User: The chemical problem here is a mixed surface. Two short helices, a strand and the loops between them offer greasy leucines and valines beside lysines, a glutamate and small polar residues, so a binder must bury oily side chains without stranding charges. The target is the molybdopterin synthase sulfur carrier subunit from Acidobacteriota, possibly just one domain of it. The binder is a nanobody.

The target sequence is: MPASTAKENIEIDLLFFGATADISGVRRVKRRVSPEIKVSKMLEQVLGEYPKLSTLKLLVSLNREYSTGHEIIHDNDELAIFTAVSGG

The starting nanobody, our first parent sequence, is: QVQLVESGGGLVQAGGSLRLSCAASGRTSSIFAMGWFRQAPGKERDIVAAIIWKNGVIYYADSVKGRFTISRDNAKNTVYLQMNSLKPEDTAVYYCNAKLSPIAAVPGYESWGQGTQVTVSS

Computed backbone of the complex, before any changes:
């Protein structure tokens, strides 16, 4: 029997630093999300969960590279969320 | 690329109400979030309330919860702040803010209005 293939949710690491960690209450959390999700869409979900983050000047990195939000997130990727005025 | 015009400020006695409006124009299809900040003399600009445009999720500062209500009119690209039970400590210039991206590194990620004065007398 041929195996049916469907895109499954992926698992990523969300990292929070400085003020963003203070707001989220965590420094690192694993999250299951839709495959092929863009960074900007993932941020929309995070900001829905922690609305106070929307009041900050946020910077984001995907696998330790600064993001403008257009990148596709893949399984086991690392998404870090921090503030423009924080060094880490 | 987004212009913001606030209105509705003024002088009101403690216990009174005001309704602020902020109309956005320009590249409004890109708006990610809108909100209100305030700045009292000698103080830093502080968050009052914000709304994420796509999903309607709202944040309120603790000092205004239960007294202020943020709302929006999508067709007019306008956000409102209904301020009830006003106190003298609410006296400030209120600024409208719009964010075009959740990420600050993106050029043009936010715009500010010119501000509207709210004065609450005791």
């Amino acid at each position: 029997m041929p195996a049916s293939t469907a895109k499954e949710n992926i698992e990523i690491d969300l990292l929070f630093f400085g003020a963003t960690a203070d707001i989220s209450g965590v420094r690192r959390v694993k999250r299951r999300v839709s495959p092929e999700i863009k960074v900007s869409k993932m941020l929309e979900q995070v900001l829905g969960e922690y609305p106070k983050l929307s009041t900050l000047k946020l910077l984001v990195s995907l696998n330790r590279e600064y993001s403008t939000g257009h990148e596709i997130i893949h399984d086991n990727d690392e998404l870090a969320i921090f503030t423009a005025v924080s060094g880490g | 690329q987004v212009q913001l015009v606030e209105s509705g400020g003024g002088l009101v006695q403690a216990g009174g109400s005001l309704r602020l409006s902020c109309a956005a124009s320009g590249r409004t299809s890109s708006i990610f979030a809108m909100g209100w900040f305030r700045q009292a003399p000698g103080k830093e600009r502080d968050i009052v309330a914000a709304i994420i445009w796509k999903n309607g999720v709202i944040y309120y500062a603790d000092s205004v919860k239960g007294r202020f209500t943020i709302s929006r009119d999508n067709a007019k690209n306008t956000v409102y702040l209904q301020m009830n039970s006003l106190k003298p400590e609410d006296t400030a210039v209120y600024y409208c803010n719009a964010k075009l991206s959740p990420i600050a590194a993106v050029p043009g990620y936010e715009s500010w209005g010119q501000g509207t004065q709210v004065t609450v007398s005791s």

How should I read the residue numbers and the results?

Advisor: Numbers run sequentially along each chain, so they aren't standard antibody numbering. All the binding effects we discuss are computational predictions, as are the structures; none is an experimental measurement. Each substitution is compared with the parent sequence of the moment and replaces it only if it ranks better.

User: Begin in CDR3. What does Ala104Glu do in the first round?

Advisor: It ranks worse, so the parent sequence stays. Ala104 sits against the target's Lys57, and its backbone hydrogen-bonds with the backbone of the target's Leu58. With Glu104, the model no longer places this residue dependably. A negative charge near a lysine sounds attractive, but the bulkier, charged side chain probably doesn't suit a spot that holds a small one.

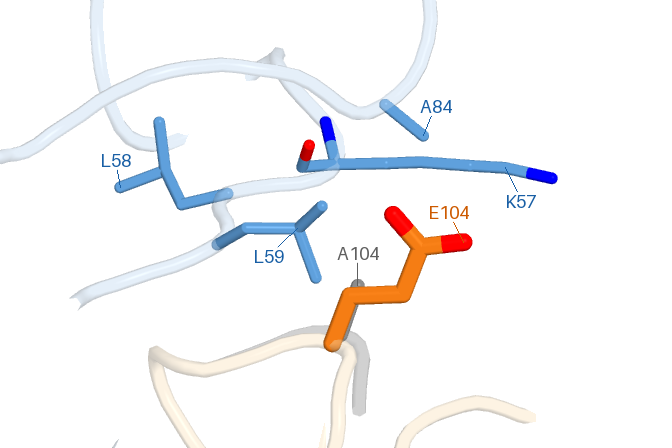
Ala104Glu in close-up, with the old side chain in gray, the new one in orange and the target's Lys57, Leu58, Leu59 and Ala84 in blue. Throughout, dashed lines are the polar contacts of just the one model drawn; the text goes by what most predictions agree on, which may be fewer bonds.

User: Next is CDR2. Is Ile52Leu, one greasy residue for another, noticeable?

Advisor: Hardly: it ranks about level with the parent sequence and isn't carried forward. Ile52 rests on the target's Leu47, and so does Leu52. The two side chains are similar in size and equally oily, which likely explains the tie.

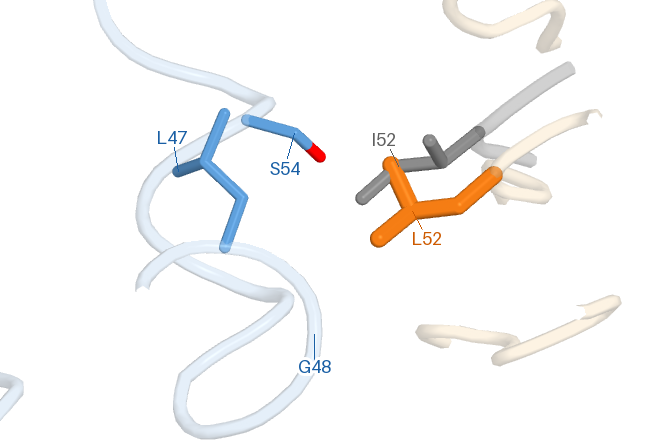
Ile52Leu in close-up, beside the target's Leu47, Gly48 and Ser54.

User: Tyr109Phe in CDR3 removes only a hydroxyl. Does that matter?

Advisor: Not noticeably; the ranking is about the same, and Tyr109 stays. Both aromatic rings lie against the target's Lys57. Elsewhere, the binder's Val57 loses its contact with the target's Gly48, with no clear effect on the ranking. The hydroxyl seems to contribute little, and the ring is what the two versions share.

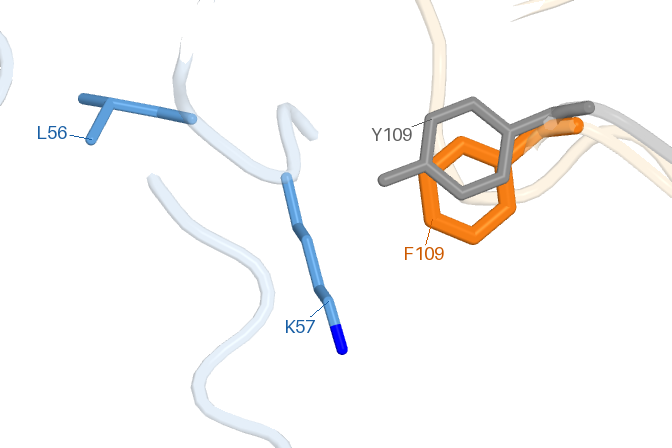
Tyr109Phe in close-up, near the target's Leu56 and Lys57.

User: In CDR1, what about Ala33Gln, a small side chain exchanged for a longer, polar one?

Advisor: This one ranks better, and Gln33 joins the parent sequence. Ala33 has no steady contact with the target, whereas the Gln33 side chain hydrogen-bonds to the backbone of the target's Ser54. The binder's Lys99 gains a bond to that same backbone, and the binder's Lys54 no longer sits close to the like-charged Lys41 of the target. The likely benefit is a polar group that reaches a polar partner.

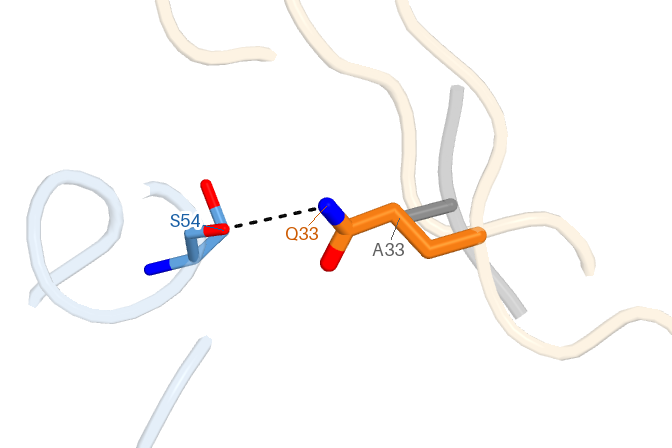
Ala33Gln in close-up, with the target's Ser54.

User: With Gln33 in place, how does Tyr59Asn in CDR2 fare?

Advisor: It is predicted to bind more weakly, so Tyr59 remains. Tyr59 lies across the target's Pro51, Lys52 and Thr55. Asn59 still touches Pro51 and Lys52 but loses Thr55. A smaller, polar side chain probably covers this patch less well than a broad aromatic ring.

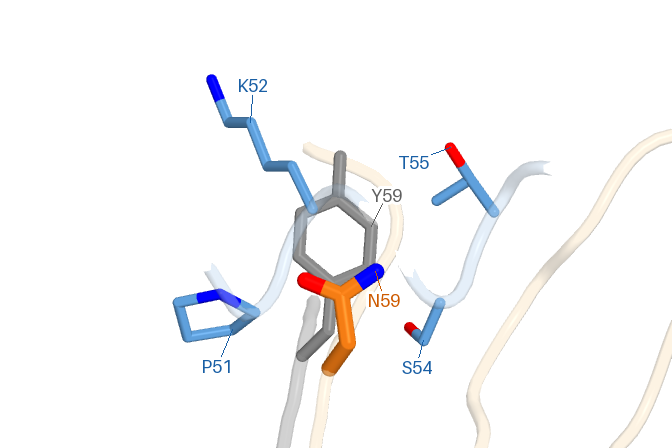
Tyr59Asn in close-up, with the target's Pro51, Lys52, Ser54 and Thr55.

User: Back to position 33. What if Gln33Gly strips the side chain away?

Advisor: The complex is predicted to be destabilized, and Gln33 stays. Its hydrogen bond to the Ser54 backbone disappears, since glycine has no side chain to make it, and Lys99 loses its bond there too. That fits the gain seen when Gln33 came in, though the two bonds change together, so their shares can't be separated.

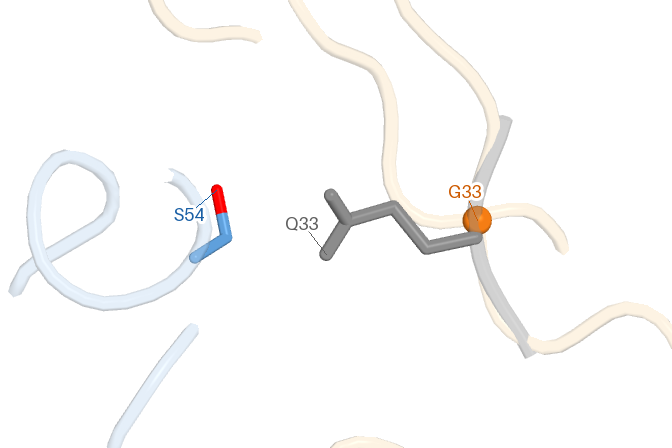
Gln33Gly in close-up, with the target's Ser54.

User: Could Asn55Lys in CDR2 add a useful positive charge?

Advisor: It makes no real difference to the ranking, and Asn55 is kept. Asn55 only grazes the target's Glu44. Lys55 grazes Glu44 and Gln45, without forming a salt bridge. The opposite charge is probably too loosely engaged to help.

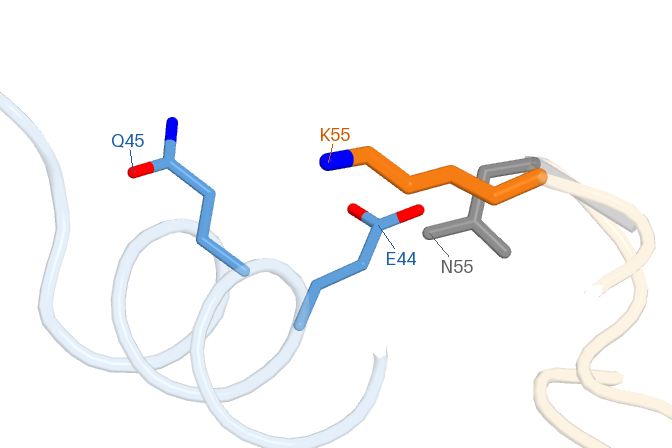
Asn55Lys in close-up, with the target's Glu44 and Gln45.

User: Suppose Ile52Leu is tried again, now that Gln33 is present?

Advisor: This time it ranks higher, and Leu52 enters the parent sequence. Its own contact is still with the target's Leu47. Around it, Gln33 now hydrogen-bonds to Ser54, while Lys99 loses its bond to the Ser54 backbone. The same substitution made no difference before Gln33, so its value may depend on its neighbors, but the contacts don't settle why.

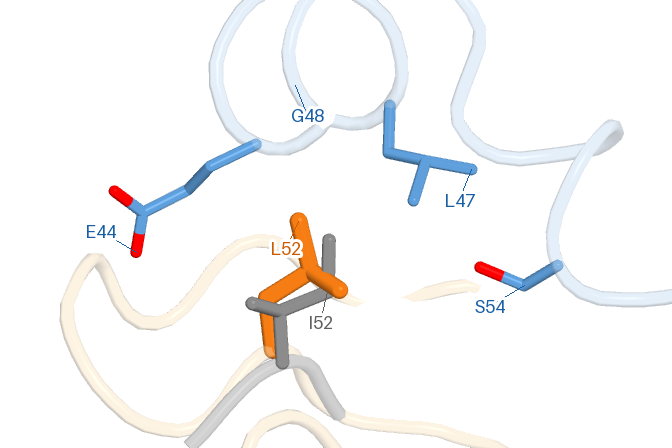
Ile52Leu on the Gln33 background in close-up, with the target's Glu44, Leu47, Gly48 and Ser54.

User: Might a large aromatic serve at position 33, as in Gln33Trp?

Advisor: No, it ranks far worse, and Gln33 stays. Trp33 still presses against Ser54 but gives up the hydrogen bond that Gln33 makes. A bulky, mostly oily ring is probably a poor match for a small polar residue.

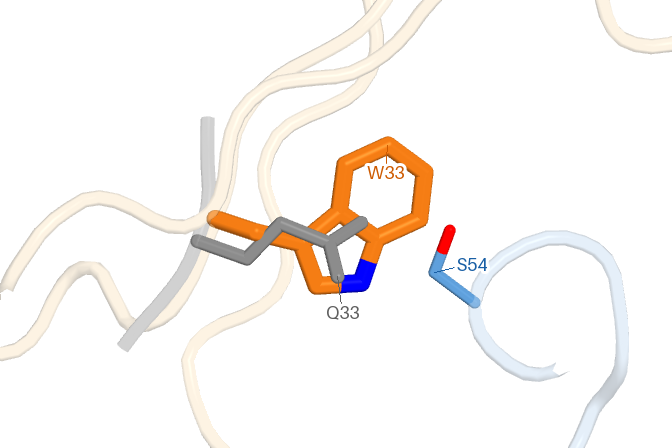
Gln33Trp in close-up, with the target's Ser54.

User: And Leu52Ser, which makes position 52 small and polar?

Advisor: A large loss of affinity is expected, so Leu52 is retained. Ser52 has no steady contact with the target, so the greasy contact with Leu47 is gone. The disturbance spreads: Val57 loses the target's Pro51, Tyr59 loses Thr55, and the binder's Lys54 again sits near the target's Lys41. Serine is likely too short and too polar to fill the place of leucine.

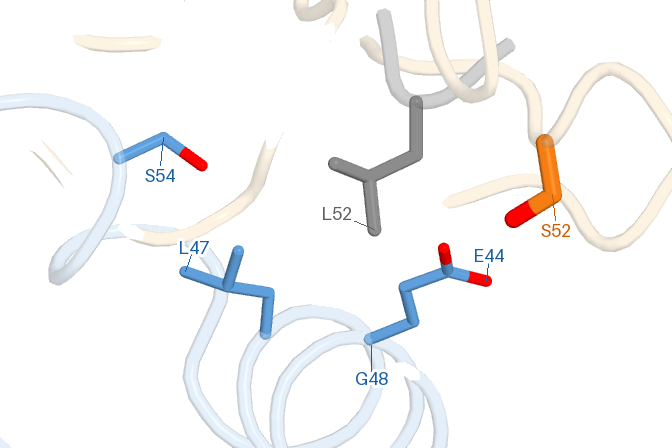
Leu52Ser in close-up, with the target's Glu44, Leu47, Gly48 and Ser54.

User: In CDR3, Lys99Arg keeps the positive charge. Does the different head group count?

Advisor: It does: the complex is predicted to be stabilized, and Arg99 joins the parent sequence. Lys99 merely brushes Ser54, while the Arg99 side chain hydrogen-bonds to the backbone of both Ser54 and Leu56 on the target. Tyr109 also regains its contact with Lys57. Arginine can form more hydrogen bonds than lysine, which plausibly suits this stretch of exposed backbone.

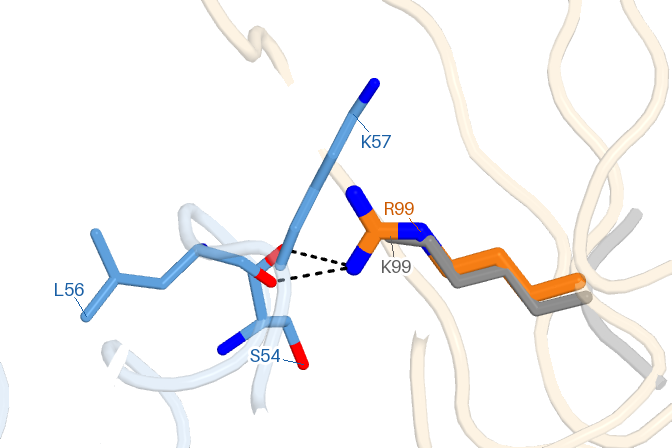
Lys99Arg in close-up, with the target's Ser54, Leu56 and Lys57.

User: Leu52Tyr would put a large aromatic at position 52. Is more reach better there?

Advisor: It ranks far lower, so Leu52 stays, even though Tyr52 makes more contacts of its own. It touches the target's Leu47, Gly48 and Pro51 and hydrogen-bonds to Ser54 and to the Leu47 backbone. Against that, Tyr109 loses Lys57, and Lys54 returns to the neighborhood of the target's Lys41. The ring may be too big for the site, but those contacts alone don't explain so large a drop.

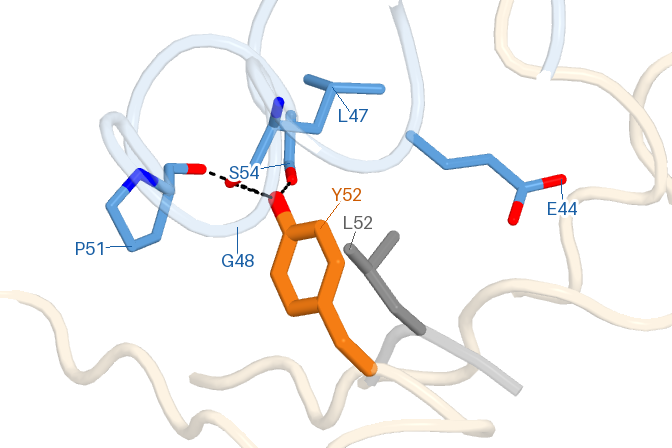
Leu52Tyr in close-up, with the target's Glu44, Leu47, Gly48, Pro51 and Ser54.

User: Lys54 keeps turning up near Lys41. Does Lys54His in CDR2 change anything?

Advisor: The ranking barely moves, and Lys54 is kept. In the current parent sequence, Lys54 only skims the target's Glu44, and His54 does the same. With so light a contact, the identity of the side chain seems to matter little.

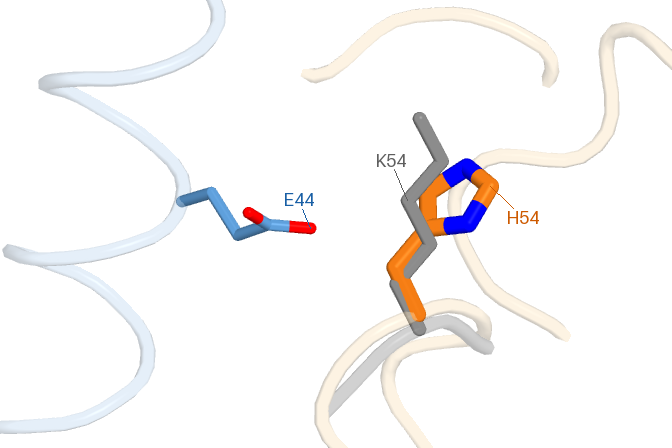
Lys54His in close-up, with the target's Glu44.

User: What of Glu110Lys, a charge reversal in CDR3?

Advisor: It is predicted to bind much more weakly, and Glu110 stays. Glu110 forms a salt bridge with the target's Lys57. Lys110 can't, and the model gives it no reliable position. Two positive charges would repel each other here, which is the likely reason for the loss.

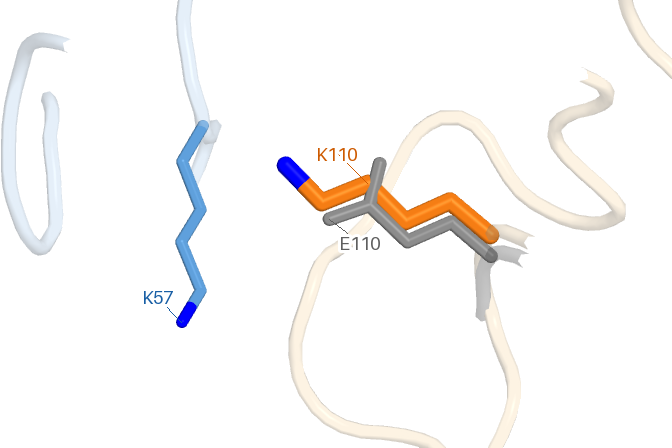
Glu110Lys in close-up, with the target's Lys57.

User: Can an aromatic replace the new arginine, as in Arg99Tyr?

Advisor: Apparently not; it ranks far worse, and Arg99 remains. The hydrogen bonds to the backbone of Ser54 and Leu56 vanish, and Tyr99 can't be placed with confidence. Tyrosine lacks arginine's charge and has fewer polar groups to offer, which may be why it can't stand in.

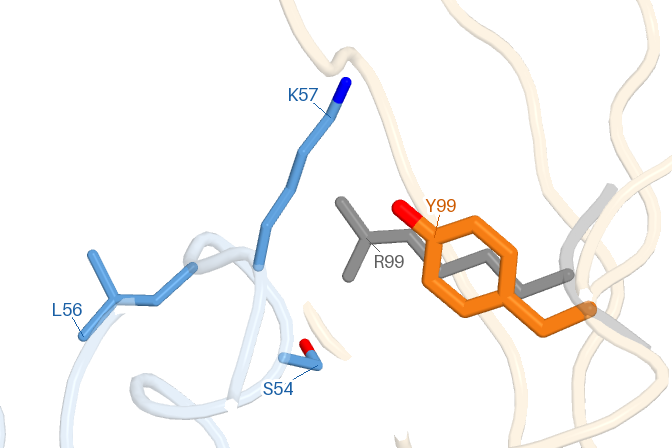
Arg99Tyr in close-up, with the target's Ser54, Leu56 and Lys57.

User: Ala50Ser in CDR2 is a tiny change. Does the added hydroxyl find a partner?

Advisor: Seemingly not, as it ranks on a par with the parent sequence, and Ala50 is kept. Both Ala50 and Ser50 only skirt the target's Ser54, with no hydrogen bond seen. The side chains are close in size, so a tie is unsurprising.

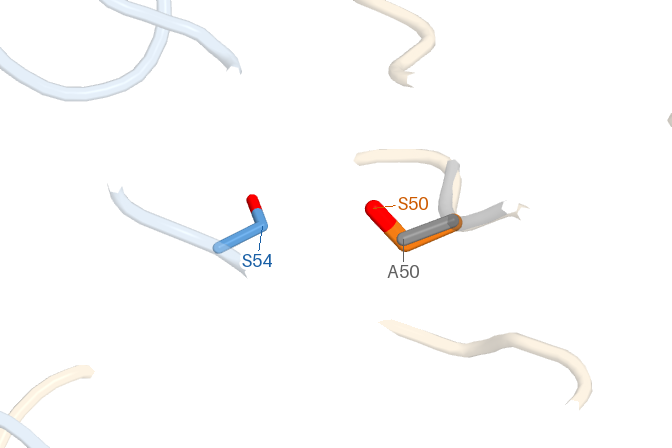
Ala50Ser in close-up, with the target's Ser54.

User: Tyr109 tolerated phenylalanine. How about Tyr109His?

Advisor: Affinity is expected to fall, and Tyr109 stays. His109 has no steady contact with the target, so the one with Lys57 is lost. The binder's Pro102 also lets go of the target's Ser40, though Lys54 now settles against Glu44. Histidine's smaller, more polar ring probably covers the lysine less well than tyrosine or phenylalanine.

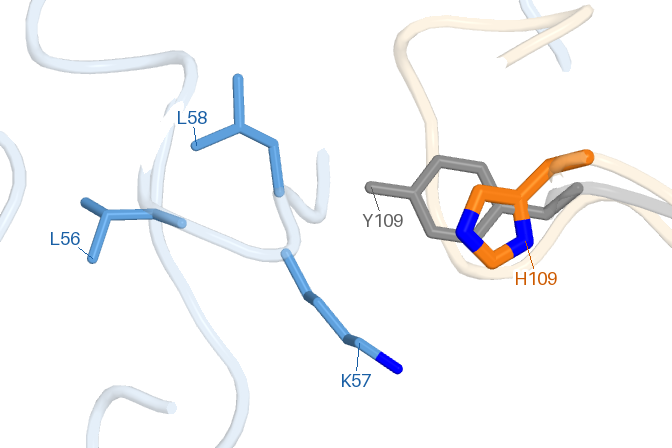
Tyr109His in close-up, with the target's Leu56, Lys57 and Leu58.

User: And Arg99Ile, a purely greasy side chain at that position?

Advisor: It ranks far lower, so Arg99 holds its place. Once more, the hydrogen bonds to the backbone of Ser54 and Leu56 are gone, and Ile99 has no dependable position. An oily side chain can't make those bonds, which is probably what costs it.

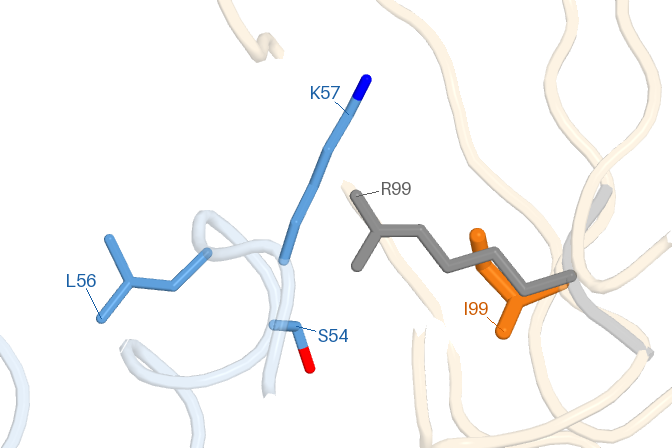
Arg99Ile in close-up, with the target's Ser54, Leu56 and Lys57.

User: Where does that leave us, and what does this target want from a binder?

Advisor: That is the last round. The best design carries Ala33Gln, Ile52Leu and Lys99Arg, and ranks far better than the starting nanobody. Its sequence is: QVQLVESGGGLVQAGGSLRLSCAASGRTSSIFQMGWFRQAPGKERDIVAAILWKNGVIYYADSVKGRFTISRDNAKNTVYLQMNSLKPEDTAVYYCNARLSPIAAVPGYESWGQGTQVTVSS

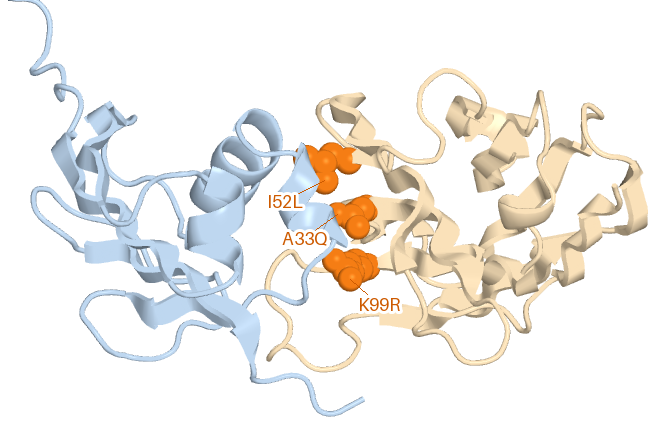
The whole final complex, with the target in pale blue, the binder in pale orange and the side chains that differ from the start as orange spheres.

The predictions favor a greasy core with polar contacts around it. Position 52 wants a medium-sized oily side chain against Leu47: leucine ranks above isoleucine only once Gln33 is present, while serine and tyrosine both fare badly. Position 59 favors tyrosine over asparagine across Pro51, Lys52 and Thr55.

Near Ser54, position 33 favors glutamine, which can hydrogen-bond; alanine, glycine and tryptophan all rank lower. Position 99 favors arginine, which reaches the backbone of Ser54 and Leu56. Lysine ranks below it, and tyrosine and isoleucine fall far behind.

Around Lys57, position 110 needs a negative charge rather than a positive one, position 109 a tyrosine or phenylalanine rather than histidine, and position 104 a small alanine rather than glutamate. Phe32, Ile47, Val57, Pro102, Ile103 and Val106 also line the modelled interface, but they are never varied, so their importance is untested.

The things to avoid are a positive charge facing Lys57, bulk at position 33 or 52, and the loss of polar reach near Ser54. The single changes tried at positions 50, 54 and 55, where contact is slight, make little difference. Whether this nanobody truly binds remains unknown until someone tests it.